Researcher: The target is a copper-binding protein from Parvibaculum.
Target sequence: MKMRFAALLTASLALATSSAFASDMDDGHNHAAAYGEPGDAKKADRTVTIEATEIAFNVKELTFRKGETVRFVFVNKGEQPHEFMIADAAELADHRQMMQQMAGMSMESMGHKSPNAISTEPGETKELVWTFTNAGEFQFACNYPGHAEVGMEGKIVVK
Starting binder, the first baseline: NFQELLIKAAKLLIKVGKSNYEEVEKEYKELMKEVESMPDSEKSRYMLRLIKLIKRKIKKKAQ

Co-folded model of the target and the binder:
């Protein structure tokens, strides 16, 4: 019984801290987002590689099934930081405006953590595991200032 | 305004990879002139960092 208790406690604390922060925004932590929720990597139905080059993704549209768990592998092949964020149009627009207002401040301020997003420096590869709980039309984008506006975005269709 | 300059810089970064360097050099100089006319601020410093990146990429393409 050498290490079992420490591992379990670590996982529980991470979830609790995320919930407490969300409640201050009057967003309601009891709302599941329409575009889905974090997935279990052990239950991923497929792996999708997303590549960022200089201000572009390698894909413009992705199609999934309702209930599908996808492991996204995000590879930054460009010379700028890039983001892969899954949301609806309204949330992407709000996040994009916030990052624009933070432009010129420290880069640490722009790279805040969200469960539905991956931020990468040049040459990094990161993963996002996501479950698409509802059918609908959603989006993905890079919200670094100016990037989505010039086409660094795409559609997600969940059937 | 700042959003317009961000979009111009992003479009120019895309063009460096696809266009000849003479066309890109002209657009770079025009953008630099607009950025230099900005009041000194966090936003103008952000634009200057983008300008440095664009210049570096143009130099690579010319080699």
């Amino acid at each position: 019984m050498k290490m079992r208790f420490a591992a379990l406690l670590t996982a529980s604390l991470a979830l609790a801290t995320s919930s407490a922060f969300a409640s201050d925004m009057d967003d309601g932590h009891n709302h599941a987002a329409a575009y889905g929720e974090p997935g279990d990597a052990k239950k991923a139905d497929r792996t999708v590689t997303i590549e960022a080059t200089e201000i572009a993704f390698n894909v413009k549209e992705l199609t999934f099934r309702k209930g599908e768990t996808v492991r996204f592998v995000f590879v930054n092949k460009g010379e700028q930081p890039h983001e892969f964020m899954i949301a609806d149009a309204a949330e992407l627009a709000d996040h994009r405006q916030m990052m624009q207002q933070m432009a010129g401040m420290s880069m640490e301020s722009m790279g805040h953590k969200s469960p539905n997003a991956i931020s990468t420096e040049p040459g990094e590869t990161k993963e996002l595991v996501w479950t698409f709980t509802n059918a609908g039309e959603f989006q993905f984008a890079c919200n670094y200032p100016g990037h989505a506006e010039v086409g660094m975005e795409g559609k997600i269709v969940v059937k | 305004n700042f959003q317009e300059l961000l979009i111009k810089a992003a479009k120019l970064l895309i063009k460096v990879g696809k266009s000849n360097y003479e066309e890109v050099e002209k657009e770079y100089k025009e953008l630099m002139k607009e950025v230099e006319s900005m009041p000194d601020s966090e936003k103008s410093r952000y634009m200057l960092r983008l300008i440095k990146l664009i210049k570096r990429k143009i130099k690579k393409k010319a080699q």
The structures and the verdicts on binding are all computed, and no experiment stands behind them. The first round is Phe2Tyr/Leu13Ile/Lys60Gln. In the baseline, Phe2 and Leu13 on the binder's helix 1 rest against the target's Ala103 and Ile55, and Lys60 on helix 3 forms a salt bridge with the target's Glu79. What does the trio do?

Modeller: It is a poorer predicted binder, so the baseline stays. The binder shifts on the target. Tyr2 now touches Gly104 instead of Ala103, Ile13 keeps Ile55 and adds Glu54, and Gln60 has no lasting target contact. Losing the charge pair with Glu79 may contribute, since glutamine is neutral, but the three changes can't be separated.

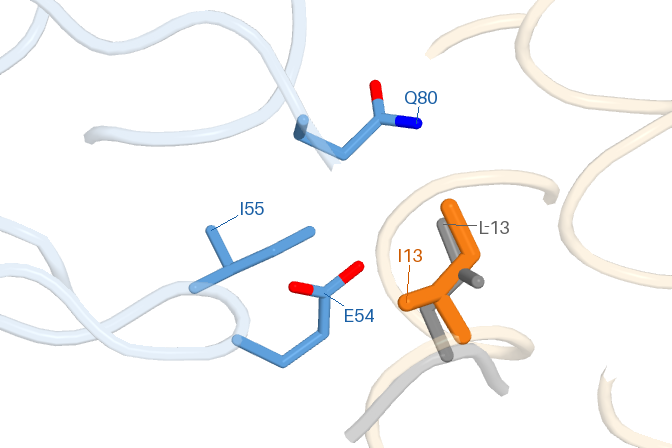
Close-up of Leu13Ile, with the old side chain in gray, the new one in orange and the target's Glu54, Ile55 and Gln80 in blue. Each close-up shows one of several predicted models, with close polar atoms joined by dashes; the discussion ignores those that don't recur across predictions.

Researcher: Next is Leu13Tyr/Tyr46Phe/Arg49Gln. Leu13 still sits on the target's Ile55. Tyr46, on helix 3, lies against Ala103, Gly104 and Pro145, while Arg49, a turn further along, only grazes Gly104 and Met105.

Modeller: Predicted binding is sharply reduced, and the baseline holds. The model no longer settles on one placement of the binder, so there are no new contacts to read. Tyr46Phe removes a polar hydroxyl and Leu13Tyr adds bulk and polarity; either might hurt, but the round can't say which.

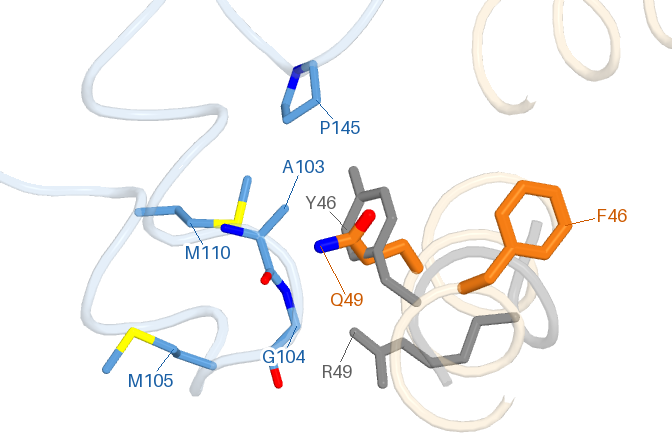
Close-up of Tyr46Phe and Arg49Gln, the variant laid onto the earlier design's pose, with the target's Ala103, Gly104, Met105, Met110 and Pro145.

Researcher: Then Glu42Gln/Arg49Tyr/Arg56Lys. Glu42, in the loop before helix 3, touches the target's Gly104. Arg49 has only its glancing contacts, and Arg56, also on helix 3, just reaches Glu79.

Modeller: This comes out far behind in the prediction, and the baseline is kept. Yet there are local gains: Tyr49 hydrogen-bonds to the backbone of Glu79 and touches Pro81 and Met107, and Lys56 forms a salt bridge with Glu79. Against that, Gln42 lets go of Gly104, and so does the unchanged Tyr46. The lost Gly104 contacts may matter, but the contacts as a whole don't account for so large a drop.

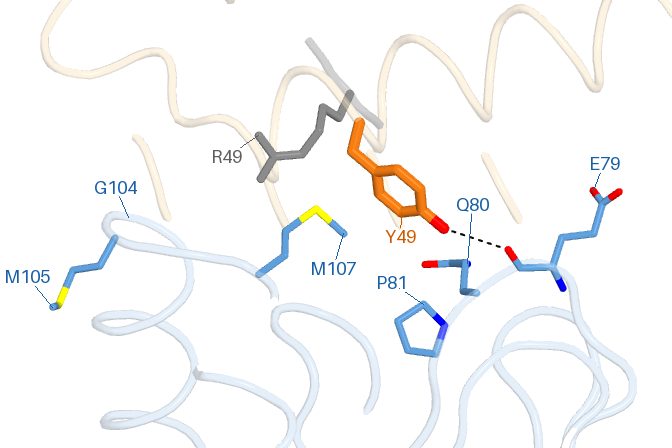
Close-up of Arg49Tyr, with the target's Glu79, Gln80, Pro81, Gly104, Met105 and Met107.

Researcher: Now a single substitution, Leu50Pro. Leu50 is in helix 3 and lightly touches the target's Gln80.

Modeller: Predicted affinity is lower, and the baseline doesn't change. Pro50 has the same light touch on Gln80, but the binder shifts around it: Glu42 and Tyr46 both leave Gly104, and Lys57 loses its salt bridge with Glu54. A likely reason is that proline fits poorly within a helix, so the damage would come through helix 3 rather than through residue 50's own contact.

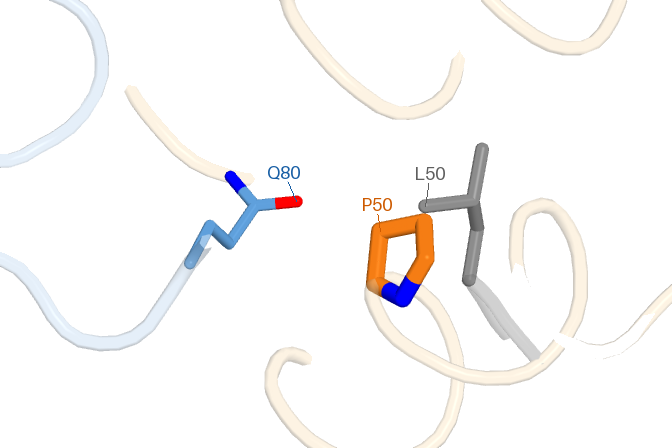
Close-up of Leu50Pro, with the target's Gln80.

Researcher: Another single one: Met47Ser, on helix 3. Met47 has no steady contact with the target.

Modeller: Computed binding goes down by a large margin, so Met47 stays for now. Ser47 doesn't touch the target either. Elsewhere, Phe2 gains Gly104 and Gln3 gains Gln100, while Leu6 loses Gln100, Glu42 loses Gly104 and Tyr46 loses Ala103. These exchanges don't explain the size of the fall.

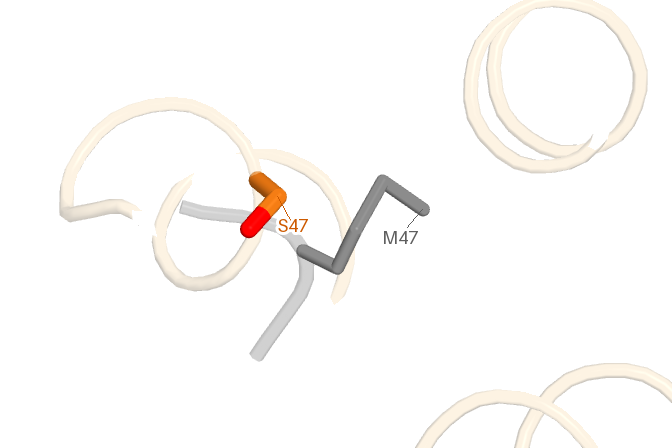
Close-up of Met47Ser, the old binder laid onto the new pose; no target residue is close enough to be drawn.

Researcher: Next, Leu6Met/Asp40Glu/Ser44Thr. Leu6, on helix 1, rests on the target's Gln100 and Pro145. Asp40 and Ser44 lie in the loop between helices 2 and 3, without steady target contacts.

Modeller: This is a better predicted binder, and all three substitutions enter the new baseline. Met6 keeps Pro145 but gives up Gln100, which Phe2 and Gln3 now cover; Phe2 also reaches Pro145. Thr44 meets Ala103 and Gly104, while Glu40 still touches nothing on the target. Threonine's extra methyl group may help it reach that surface, though the gain belongs to the trio as far as anyone can tell.

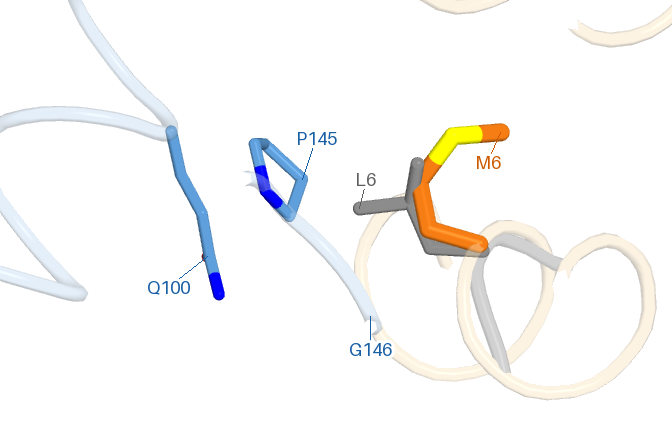
Close-up of Leu6Met, with the target's Gln100, Pro145 and Gly146.

Researcher: From that baseline, the round is Gln3Glu/Ile7Lys/Ile14Arg, all on helix 1. Gln3 touches the target's Gln100 and hydrogen-bonds to Glu149, Ile7 also rests on Glu149, and Ile14 sits against Ile55 and Val150.

Modeller: Predicted binding is much reduced, and the baseline stands. Again the model finds no placement it can trust, so the new side chains have no contacts to report. One plausible cause is charge: Glu3 would sit near the target's own Glu149, and Arg14 would face the greasy pair Ile55 and Val150.

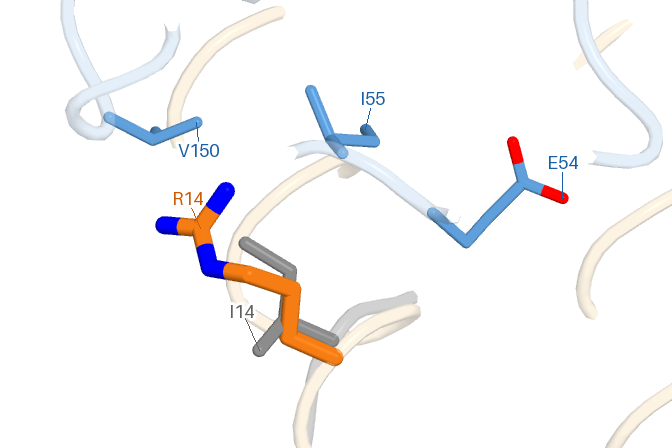
Close-up of Ile14Arg, the variant laid onto the earlier design's pose, with the target's Glu54, Ile55 and Val150.

Researcher: Phe2Tyr and Leu13Ile return, now with Arg56Gln. Phe2 currently touches the target's Gln100, Ala103 and Pro145, Leu13 touches Ile55, and Arg56 has a salt bridge with Glu79.

Modeller: Predicted binding is essentially unchanged, so the baseline isn't replaced. Tyr2 keeps only Pro145, Ile13 touches both Glu54 and Ile55, and Gln56 loses the salt bridge. Tyr46 also drops its hydrogen bond to the backbone of Pro145. The contacts would suggest a loss, and they don't explain why none is predicted.

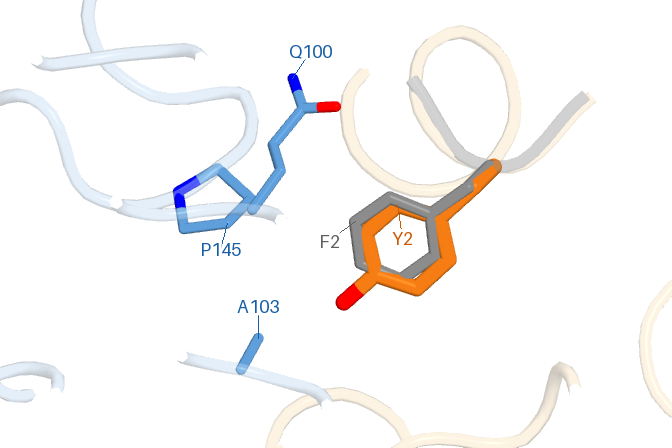
Close-up of Phe2Tyr, with the target's Gln100, Ala103 and Pro145.

Researcher: Now Gln3Arg/Glu36Asp/Met47Ser. Gln3 has its contact with Gln100 and its hydrogen bond to Glu149. Glu36, on helix 2, and Met47 have no steady target contact.

Modeller: The trio comes out ahead in the prediction and becomes the baseline. Arg3 stays on Gln100 and now forms a salt bridge with Glu149, a sensible match of opposite charges that may account for part of the gain. Asp36 and Ser47 remain clear of the target, while Thr44 picks up a hydrogen bond to the backbone of Ala103.

Researcher: But Met47Ser alone did badly earlier.

Modeller: Yes, on a different baseline. Its effect seems to depend on the rest of the sequence, and this round doesn't show whether it helps here or is merely tolerated.

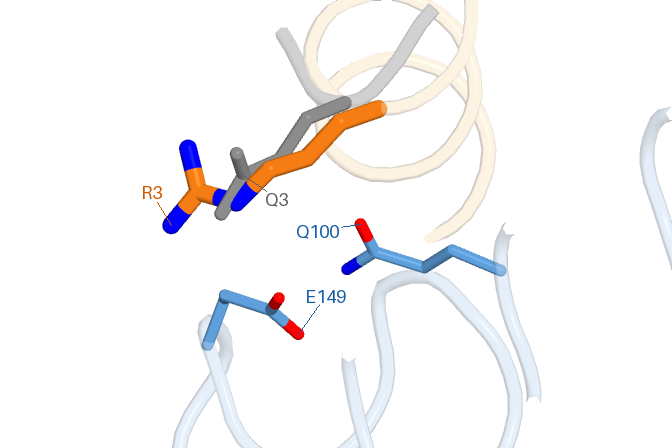
Close-up of Gln3Arg, with the target's Gln100 and Glu149.

Researcher: A single substitution follows: Ser37Lys, on helix 2. Ser37 doesn't touch the target.

Modeller: Computed binding goes up, and Lys37 joins the baseline. It has no steady target contact either. Tyr46 gains Gly104 but leaves Ala103, and Phe2 and Thr44 both leave Gly104. The gain can be credited to this substitution, but the contacts don't show how it arises.

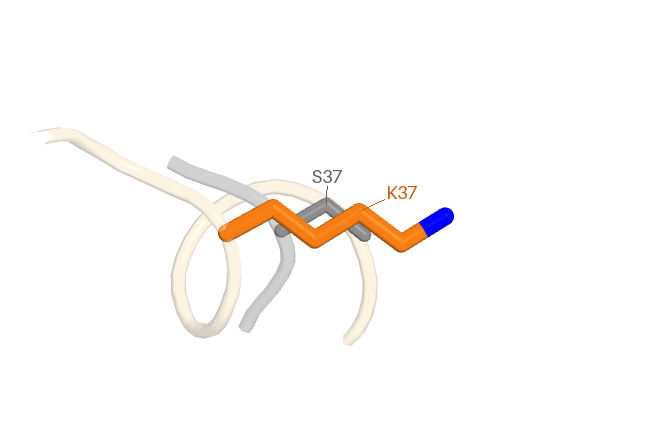
Close-up of Ser37Lys; no target residue is close enough to be drawn.

Researcher: Next, Met6Tyr/Ile7Val/Leu13Phe on helix 1. Met6 rests on the target's Pro145, Ile7 on Glu149, and Leu13 on Glu54 and Ile55.

Modeller: It is a much poorer predicted binder, and the baseline remains. Oddly, the new side chains hold their ground: Tyr6 touches Pro145 and adds Ala103, Val7 keeps Glu149, and Phe13 keeps Glu54 and Ile55. The losses are at neighbors, with Phe2 leaving Pro145 and Tyr46 leaving Gly104. Two larger aromatic rings on one helix may crowd the fit.

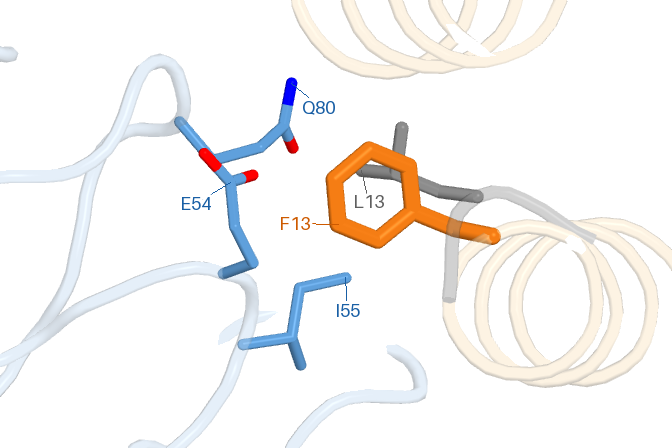
Close-up of Leu13Phe, with the target's Glu54, Ile55 and Gln80.

Researcher: Then Phe2Tyr/Leu13Phe/Leu50Val. Phe2 now touches the target's Ala103 and Pro145, Leu13 touches Glu54 and Ile55, and Leu50 rests on Gln80.

Modeller: Predicted affinity is lower, and nothing carries forward. Tyr2 keeps both contacts, and Phe13 keeps its own and adds Gln80, but the smaller Val50 barely reaches Gln80. Arg45 and Arg56 lose salt bridges with Glu121 and Glu79, and Tyr46 loses its hydrogen bond to the backbone of Pro145. Those lost polar links are a possible reason, whichever substitution is behind them.

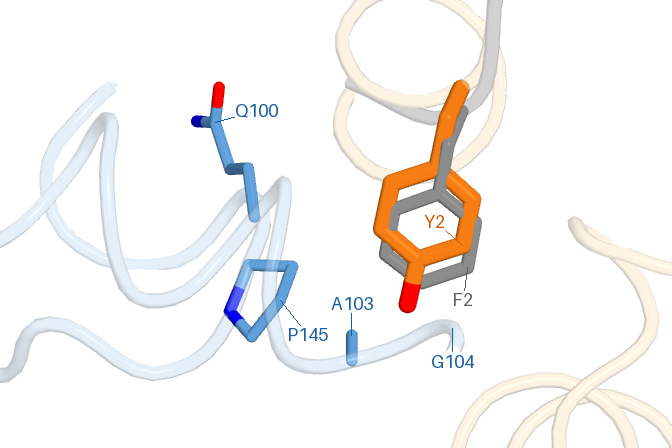
Close-up of Phe2Tyr, with the target's Gln100, Ala103, Gly104 and Pro145.

Researcher: What about Ile14Phe/Leu50Tyr/Arg56Lys? Ile14 sits on the target's Ile55 and Val150, Leu50 on Gln80, and Arg56 pairs with Glu79.

Modeller: This falls far behind in the prediction, leaving the baseline as it was. Tyr50 keeps Gln80 and gains contact and a hydrogen bond with His147, and Lys56 keeps the salt bridge. Phe14, however, only skims Glu54 and Ile55 and loses Val150. Its larger ring may not fit where isoleucine did, though three changes are mixed here.

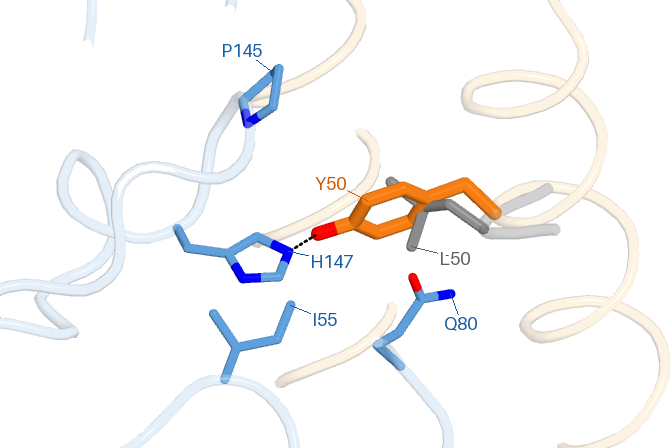
Close-up of Leu50Tyr, with the target's Ile55, Gln80, Pro145 and His147.

Researcher: Phe2Leu, by itself. Phe2 still rests on the target's Ala103 and Pro145.

Modeller: Predicted binding is greatly reduced, and Phe2 stays. Leu2 has no steady target contact, and Arg45 loses its salt bridge with Glu121. With nothing else changed, the drop belongs to this substitution. Probably leucine, smaller and without an aromatic ring, can't cover the same surface.

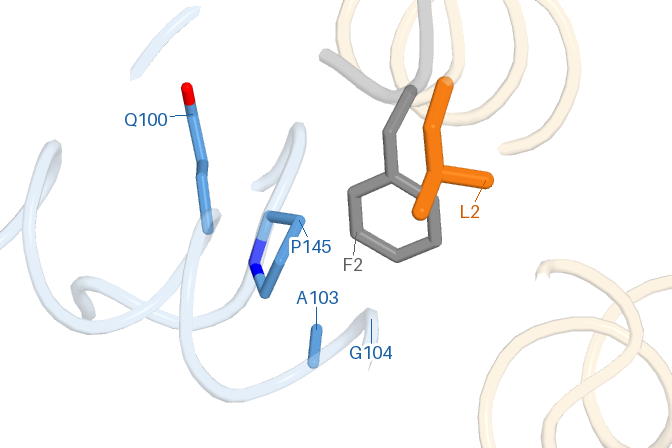
Close-up of Phe2Leu, with the target's Gln100, Ala103, Gly104 and Pro145.

Researcher: And going larger, Phe2Trp/Arg49Gln/Leu53Val? Arg49 touches the target's Pro81 and pairs with Glu121; Leu53, also on helix 3, rests on Glu79 and Gln80.

Modeller: That is a poorer predicted binder, and the baseline is retained. Trp2 keeps Ala103 and Pro145 and adds Gln100. On helix 3, though, Gln49 gives up Pro81 and the salt bridge for a faint touch on Gln80, and Val53 keeps only Glu79. The loss of charge at 49 is a reasonable suspect, but not an isolated one.

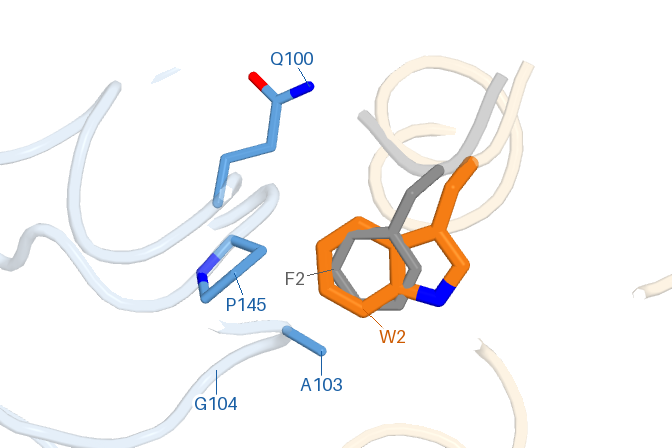
Close-up of Phe2Trp, with the target's Gln100, Ala103, Gly104 and Pro145.

Researcher: Next, Ile14Phe/Arg45His/Lys57Arg. Ile14 has Ile55 and Val150, while Arg45 and Lys57, both on helix 3, have salt bridges with the target's Glu121 and Glu79.

Modeller: Computed binding goes down steeply, and the baseline survives. The binder takes up a different pose: Phe14 lands on Gln80 and Pro81, His45 has no steady contact, and Arg57 touches Gly104 and Met107 instead of pairing with Glu79. Since arginine is also positively charged, the lost Glu79 pair probably reflects the new pose rather than the charge at 57.

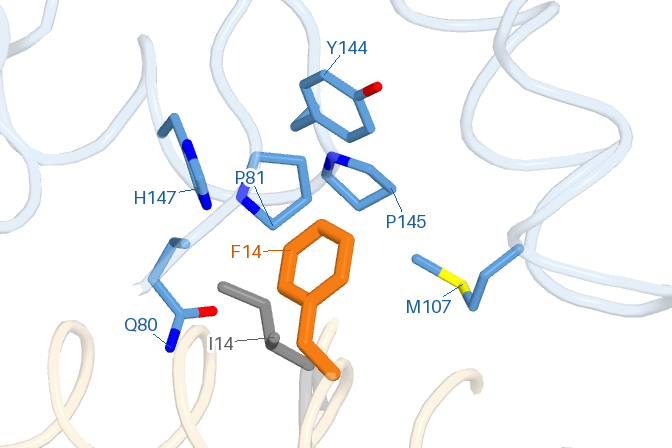
Close-up of Ile14Phe, the old binder laid onto the new pose, with the target's Gln80, Pro81, Met107, Tyr144, Pro145 and His147.

Researcher: Which design finishes as the best?

Modeller: The one from the Ser37Lys round, a far better predicted binder than the start.
Final sequence: NFRELMIKAAKLLIKVGKSNYEEVEKEYKELMKEVDKMPESEKTRYSLRLIKLIKRKIKKKAQ

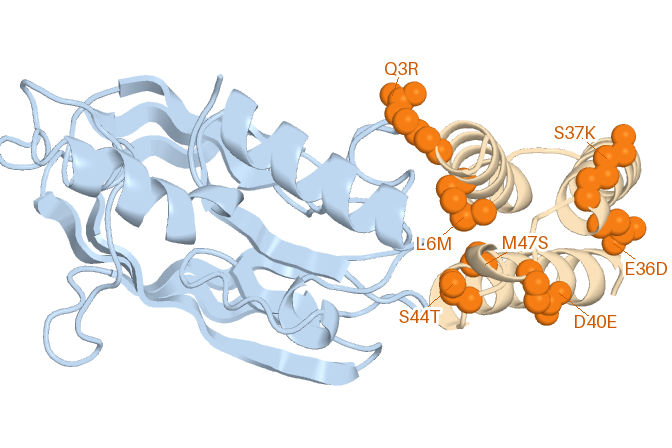
The whole final complex, target in pale blue and binder in pale orange, with the side chains that differ from the start shown as orange spheres.

Researcher: So what does this target want from a binder?

Modeller: The predictions favor a greasy helix 1 with an aromatic at its start. Phe2 covers Ala103 and Pro145; leucine there fails by itself, while tyrosine and tryptophan bring no gain in mixed rounds. Met6 on Pro145, Ile7 on Glu149, Leu13 on Glu54 and Ile55, and Ile14 on Ile55 and Val150 complete that face. Medium-sized, unbranched or branched greasy side chains look safest there: arginine or phenylalanine at 14, and tyrosine or phenylalanine at 13, appear only in rounds that lose, always with other changes.

Researcher: And the charged positions?

Modeller: The target offers acids, so positive charge is favored opposite them: Arg3 toward Glu149, Arg45 and Arg49 toward Glu121, Arg56 and Lys57 toward Glu79. The support is uneven. Arg56Gln sits in a round with no predicted change, so that pair may be dispensable, and glutamate at 3 appears only in a losing mix.

Researcher: What about the rest of helix 3?

Modeller: Keep Tyr46, which reaches Pro81, Gly104, Tyr144, Pro145 and His147, though its one replacement is tested only in company. Keep Leu50 and Leu53 near Gln80, and avoid proline at 50, which loses by itself. Thr44 suits the loop beside Ala103. Finally, don't ignore residues away from the target: Ser37Lys helps the prediction without touching it, and Met47Ser changes its apparent value with the baseline.